The target was small ribosomal subunit protein bS6.

Target sequence: MREYETMYILDPELDEESINGLVDKFKALIEERGGEVKEIDRWGKRRLAYPISHRKEGYYVVMNFSATPSAAQEMERVFKITTGVLRHIIFRKDK

Starting minibinder: GTFSLAEVKEKFGKMSEEEAKEFFRKELEGLTHAEKMNKIVPRLDKEDLVQIFMFVFGPPKDYQ

Here is the predicted structure of the unmutated complex.
């Protein structure tokens, strides 16, 4: 088990239900693989420094979790293929 | 200003870790989430700083 922090930006055009569903999806992905989600901090809609797909805002989420490296790798793979995730980053806190 | 991944890597490579953190903090000024981001930045090494800088400031084609 390693300590991770992820940040991801969701499409601001998504309604609240869709945003909640995506946040729950990524939380469940970690928990189903034996990880522990320690904190989810929803920063909400923020102005982007650069437009992404013509959007000037993005919905920022930060999640702190512990997981195996394979679970974190799977979450990164799922981020890459999930419609509505504009950007993502995962970094390890216990270096 | 516009930041390519190559430019950020070169720029941060010339800096100490502390200098890179200060540069990042200055670029964050005026963003509505700067306060929250400033709690994360102190814990990062330079490699992570490059990646998170591109996550925040990078154009879509270069952010990864």
């Amino acid at each position: 088990m390693r300590e991770y922090e992820t940040m991801y930006i969701l499409d601001p055009e998504l309604d609240e239900e869709s945003i909640n569903g995506l946040v729950d999806k990524f939380k469940a992905l970690i928990e189903e693989r034996g990880g522990e989600v320690k904190e989810i901090d929803r920063w909400g809609k923020r102005r982007l420094a650069y437009p992404i797909s013509h959007r000037k805002e993005g919905y920022y989420v930060v999640m702190n979790f512990s997981a195996t490296p394979s679970a974190a790798q799977e979450m990164e793979r799922v981020f890459k293929i999930t419609t509505g995730v504009l950007r993502h980053i995962i970094f390890r806190k216990d270096k | 200003g516009t930041f390519s991944l190559a430019e950020v890597k070169e720029k941060f490579g010339k800096m100490s870790e502390e200098e890179a953190k200060e540069f990042f903090r200055k670029e964050l000024e005026g963003l509505t989430h700067a306060e929250k981001m400033n709690k994360i930045v102190p814990r990062l090494d330079k490699e992570d700083l490059v990646q998170i800088f591109m996550f925040v400031f990078g154009p879509p084609k270069d952010y990864q």

Every structure and effect described here was computed, not measured, and rests on a model's view of the interface.

The first step replaced I with N at position 52, in the binder's fourth helix, where the isoleucine had rested against the target's M7 and F91. In silico, the replacement sharply lowered affinity. The model could no longer place the binder reliably, probably because a polar amide was poorly suited to a greasy patch that offered it no hydrogen-bond partner.

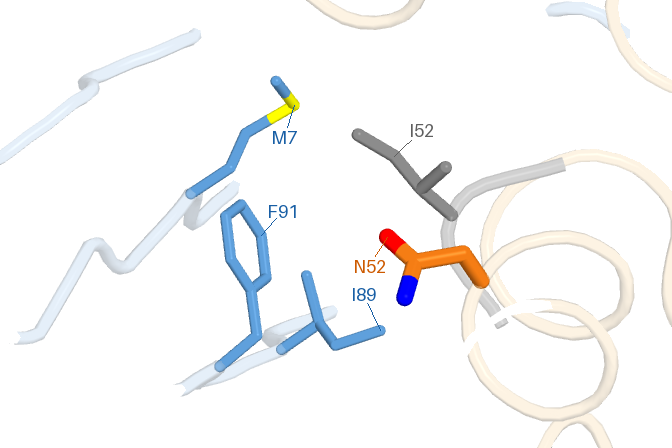
I to N at binder position 52, with the old side chain in gray, the new one in orange, and target M7, I89 and F91 in blue. Each close-up shows one of several predicted models, with close polar atoms joined by dashes; some don't hold up in repeat predictions, and the text doesn't count them.

The next step combined L to R at position 44, D to Q at position 45 and F to L at position 57. On the target, the leucine had touched F91, the aspartate had formed a salt bridge with K95, and the phenylalanine had touched A49. In terms of predicted binding, the variant was far inferior to the starting design. No dependable complex emerged. Lost nonpolar packing or added positive charge near target K95 may have mattered, but the effects could not be separated.

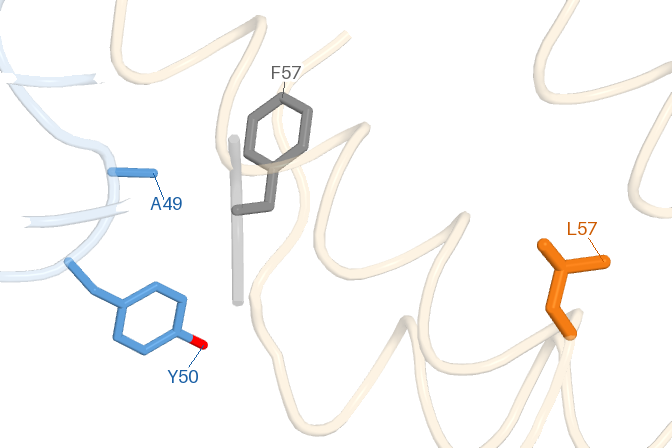
F to L at binder position 57, overlaid on the earlier design's pose, with target A49 and Y50.

Another step joined M to V at position 37, D to F at position 48 and F to L at position 57. The methionine had lain against target M7 and W43, the aspartate had touched F91 and paired with K95, and the phenylalanine had met A49. The computed outcome was a large loss of binding. The binder's placement was uncertain, and although both triple variants shared L57, neither isolated its effect.

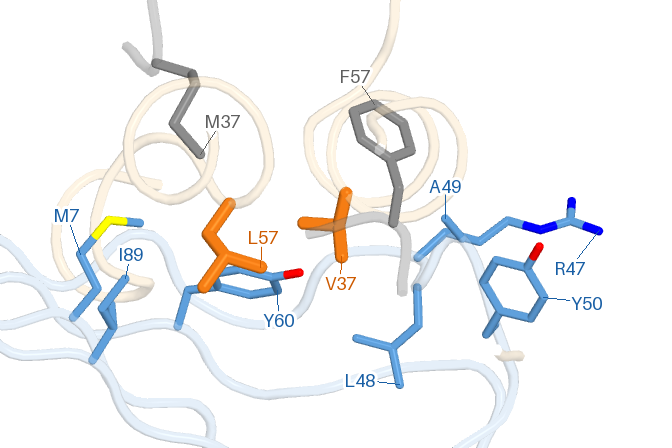
F to L at binder position 57 and M to V at position 37, overlaid on the earlier pose, with target residues including M7, A49 and Y50.

Then came F to A at position 55. This ring in the fourth helix had nestled among target M7, Y8, I9, Y60, R87, H88 and I89, while its backbone hydrogen-bonded to R87. The variant showed greatly reduced binding in the prediction. The model found no convincing arrangement, which suggested that alanine's methyl group left too much of a central pocket empty.

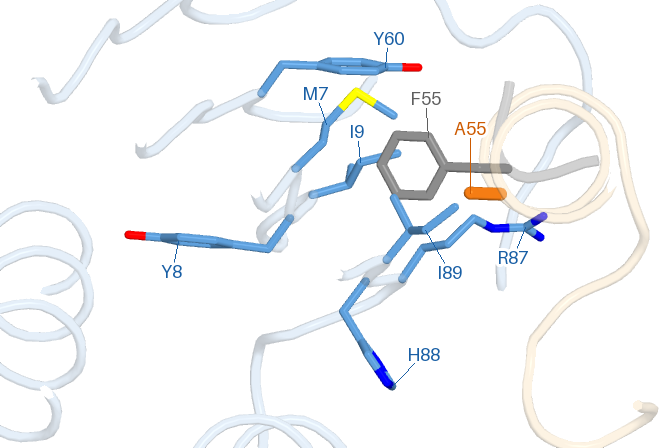
F to A at binder position 55, with target residues including M7, I9, Y60 and I89.

The following step was D to G at position 48, whose aspartate had leaned on target F91 and formed a salt bridge with K95. The model expected binding to fall. The new contacts could not be read with confidence, but glycine has no side chain to keep either interaction, and its flexibility may also have loosened the helix. The starting design remained the best so far.

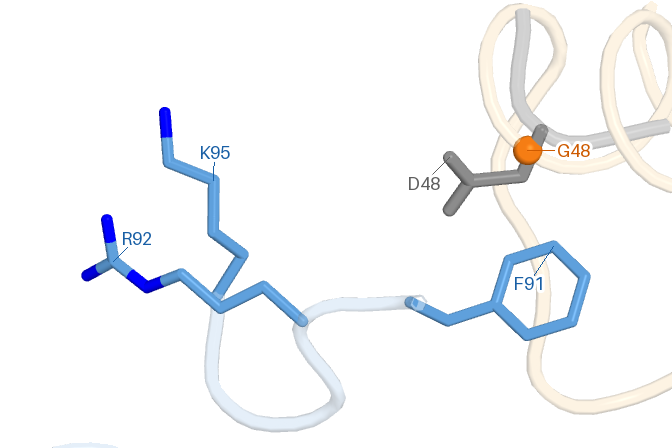
D to G at binder position 48, with target F91, R92 and K95.

Three loop replacements came together: T to P at position 2, T to D at position 32 and P to D at position 60. Binder T2 had packed against target Y50 and made a backbone hydrogen bond to it. Binder T32 had only grazed target R46, and binder P60 had brushed target Y50, P51, I52 and R87. In the model, the variant looked like a far better binder, and all three replacements were carried forward.

Binder P2 kept the packing against Y50 without the hydrogen bond. Binder D32 lay against target R46 and R47 and hydrogen-bonded to both, while D60 met the target's I52 and bonded to the backbone of its S53. Elsewhere, binder L31 reached target A49, and binder F57 reached Y50. Turning glancing loop contacts into hydrogen bonds plausibly secured the edges of the interface, though no single replacement could be credited.

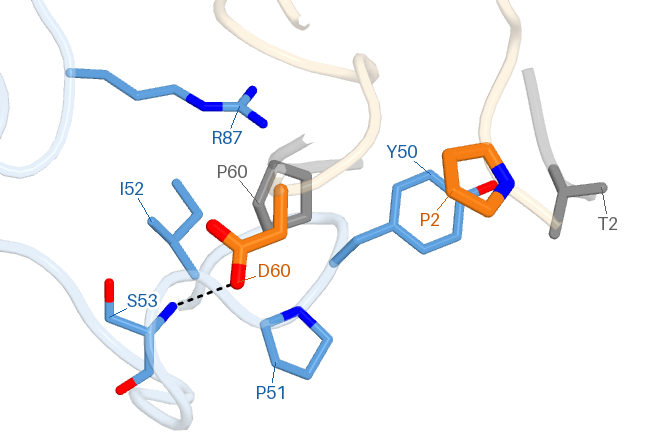
P to D at binder position 60 and T to P at position 2, with target Y50, P51, I52, S53 and R87.

On that design, the next step made H to I at position 33, in the third helix. The histidine had touched target W43, R46 and Y60 and hydrogen-bonded to Y60. In silico, the replacement raised affinity, and it was kept. Isoleucine retained all three neighbours without the hydrogen bond. Binder D32 gained a salt bridge with target R46, while binder Q64 lost a hydrogen bond to target H88. A nonpolar side chain apparently suited this aromatic surface better than a polar ring did.

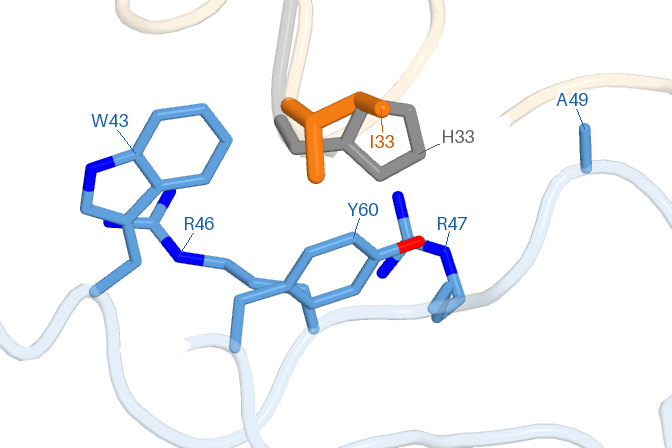
H to I at binder position 33, with target W43, R46, R47, A49 and Y60.

Next came I to T at position 40, F to W at position 57 and G to V at position 58. The isoleucine had contacted target M7 and W43, the phenylalanine had contacted A49 and Y50, and the glycine backbone had bonded to R87. For predicted binding, this combination was far inferior to the best design so far.

Binder T40 merely brushed target E5, W57 kept only target Y50, and V58 retained the backbone bond. Binder F55 lost target Y8, and binder P59 lost its bond to R87. New contacts from binder Q51 to target I89 and from binder D60 to R87 did not compensate. Thinner hydrophobic packing was a likely cause, though it could not be pinned on one replacement.

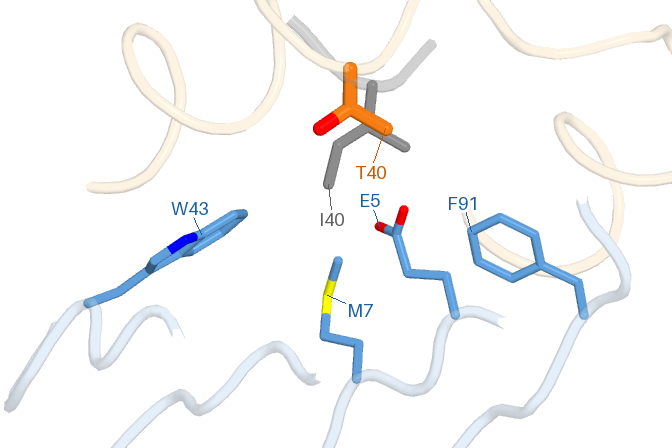
I to T at binder position 40, with target E5, M7, W43 and F91.

A further step combined L to A at position 31, D to N at position 48 and F to R at position 55. The leucine had touched target A49, the aspartate had engaged F91 and K95, and the phenylalanine had filled the pocket around M7, I9 and Y60. The modelled outcome was a large loss of binding.

Binder A31 made no lasting contact, and N48 kept target F91 but lost the salt bridge. Binder R55 hydrogen-bonded to target R87 and H88 and touched I89, leaving the rest of the pocket. Binder I40 shifted from target M7 to V62, and binder D45 parted from K95. Losing the ring probably contributed, given the alanine result, but the other replacements may have added to the cost.

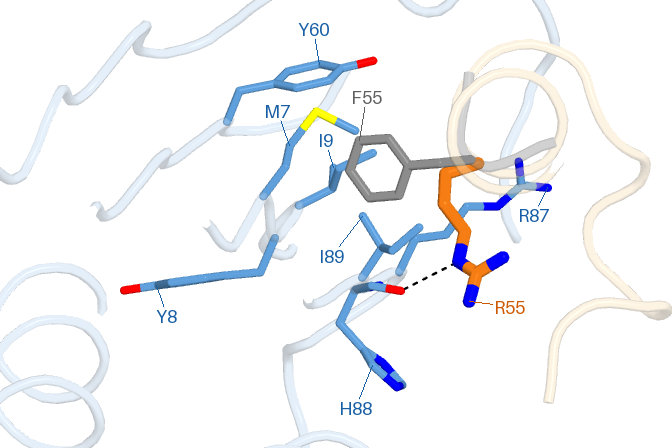
F to R at binder position 55, with target residues including M7, Y60, R87, H88 and I89.

The step after that was Q to E at position 51, where the glutamine in the fourth helix had only skimmed target I89. The variant showed essentially unchanged predicted binding and was not kept. Glutamate skimmed I89 in the same way, so its charge seemingly found nothing to act on.

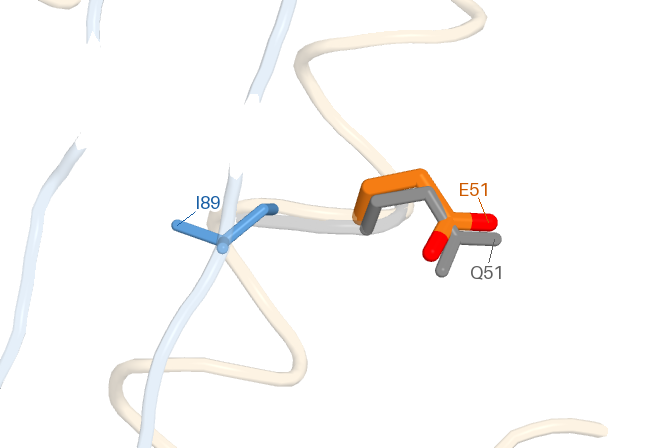
Q to E at binder position 51, with target I89.

The same lightly engaged site then received Q to R at position 51. The model expected binding to rise, and this became the best design so far. Arginine packed against target I89 and hydrogen-bonded to the backbone of I90. Binder Y63 and Q64 gained hydrogen bonds to target H88, although binder L31 and I40 lost target A49 and M7, respectively. Arginine's longer reach, ending in hydrogen-bond donors, probably allowed contacts that neither glutamine nor glutamate had made.

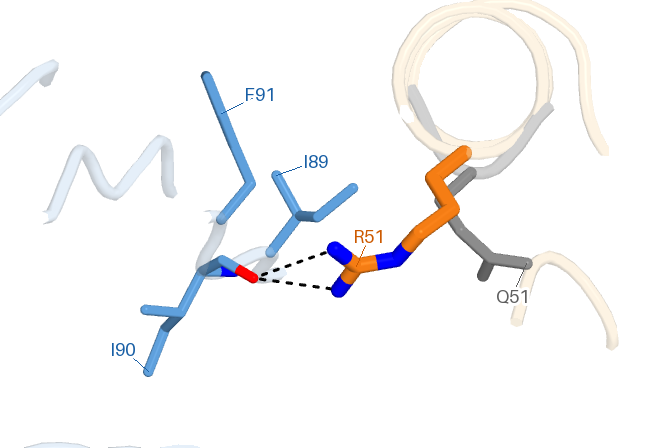
Q to R at binder position 51, with target I89, I90 and F91.

With R51 in place, the next step was K to R at position 36. The lysine had formed a salt bridge with target D41 and rested on W43. In silico, affinity hardly changed, and lysine stayed. Arginine preserved both contacts but sat near the like-charged target R46, and binder E47 lost a salt bridge with target K95. Either long, positive side chain appeared adequate here.

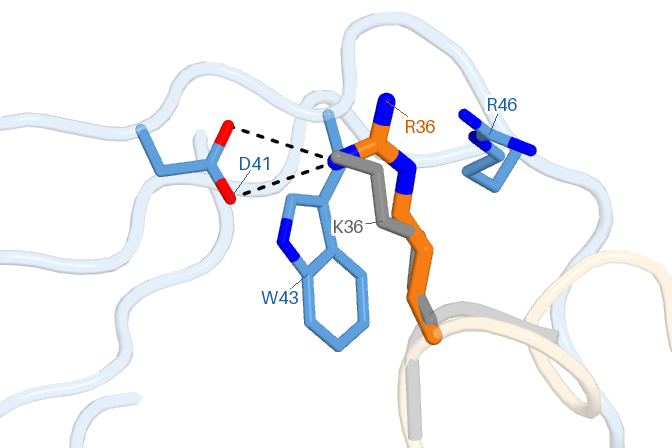
K to R at binder position 36, with target D41, W43 and R46.

At the binder's N terminus came G to V at position 1, where the glycine backbone had hydrogen-bonded to target Y50. In terms of modelled binding, the variant was on par with the best design so far and was not adopted. Valine made the same bond, presumably because it needed only the main chain.

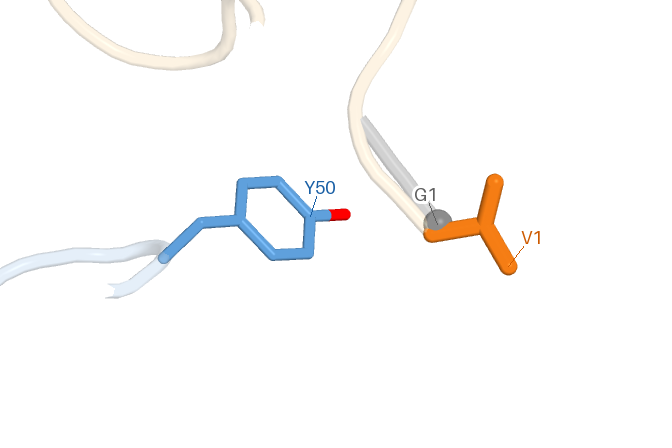
G to V at binder position 1, with target Y50.

Another step made D to Y at position 45, a loop site whose aspartate had paired with target K95. The computed outcome was no real change in binding, so aspartate remained. Tyrosine packed against K95 instead, and binder I40 regained target M7. Packing may have offset the lost salt bridge, especially with binder E47 and D48 still available to the lysine.

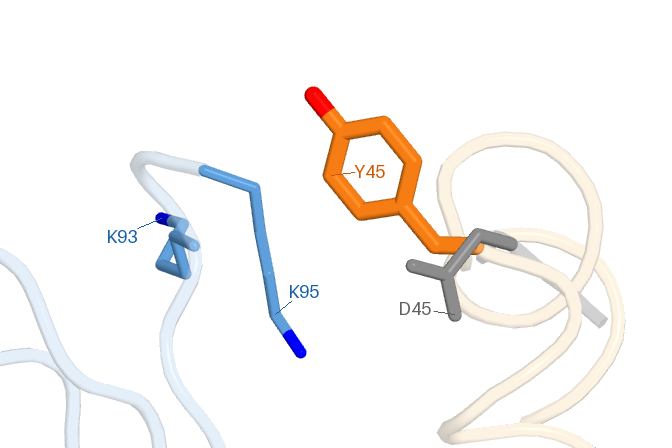
D to Y at binder position 45, with target K93 and K95.

The fourth helix then took D to Y at position 48, F to M at position 55 and V to I at position 56. The aspartate had paired with target K95, the phenylalanine had occupied its pocket, and the valine had grazed target A49 and R87. In the prediction, the variant looked like a worse binder than the best design so far.

Binder Y48 traded the salt bridge for packing against target F91 and a bond to the R92 backbone. Binder M55 kept much of the pocket but missed target Y8 and Y60, and binder I56 stayed peripheral. Binder L31 regained target A49, while binder E47 and R51 lost their links to K95 and I90. Incomplete pocket filling and lost polar contacts were both plausible causes.

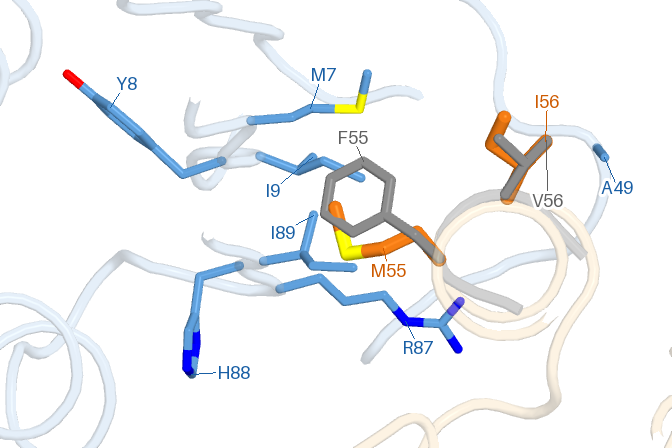
F to M at binder position 55 and V to I at position 56, with target residues including M7, Y8, A49 and R87.

The next step was G to Q at position 1, again replacing the glycine whose backbone bonded to target Y50. The model expected binding to hold, and glycine was retained. Glutamine kept that bond, as valine had, reinforcing the inference that this side chain mattered little.

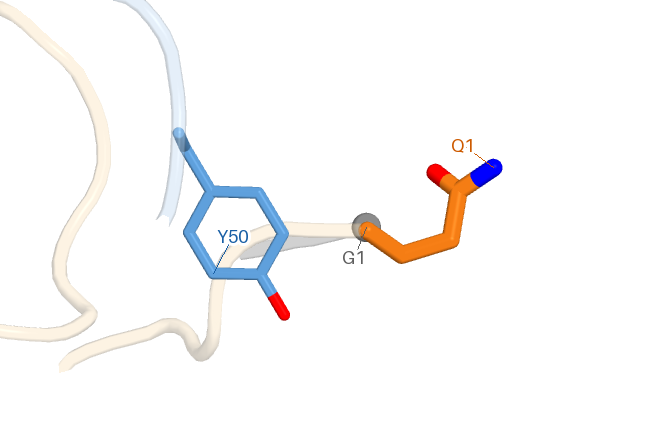
G to Q at binder position 1, with target Y50.

The best design overall carried T to P at position 2, T to D at position 32, H to I at position 33, Q to R at position 51 and P to D at position 60. It was predicted to bind far better than the start, with a confidently modelled interface.

Final sequence: GPFSLAEVKEKFGKMSEEEAKEFFRKELEGLDIAEKMNKIVPRLDKEDLVRIFMFVFGPDKDYQ

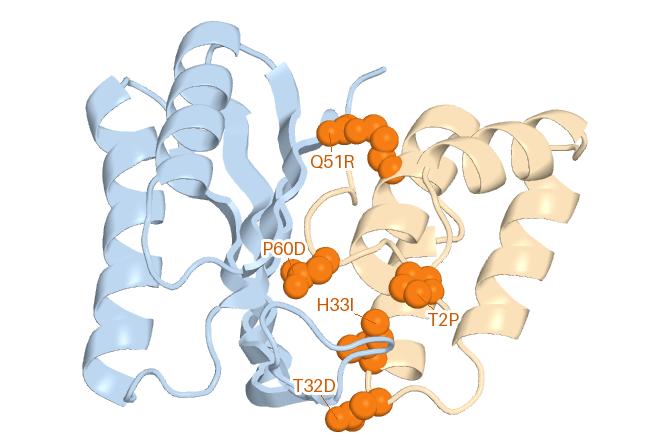
The final complex, with the target in pale blue, the binder in pale orange, and side chains that differ from the start as orange spheres.

The predictions favored a binder that covered the target's strands with nonpolar side chains. Central were binder F55, an aromatic ring in the pocket around target M7, I9, Y60 and I89, and binder I52, against target I89 and F91. Binder I33, M37 and I40 extended this cover over target W43, with isoleucine preferred to histidine at position 33.

Around that core, the predictions favored a long hydrogen-bond donor at binder position 51, reaching the target's I90 backbone, and an aspartate kept at position 48, facing target K95. Aspartates at positions 32 and 60, engaging target R46, R47 and S53, were favored as a set with proline at position 2. Position 36 accepted lysine or arginine opposite target D41, position 45 accepted tyrosine, and position 1 seemed to need only its backbone. The predictions argued most directly against shrinking F55, making the binder's I52 polar or putting glycine at position 48. They also disfavored every combination that replaced F57 or another core hydrophobic residue, even when new contacts appeared elsewhere.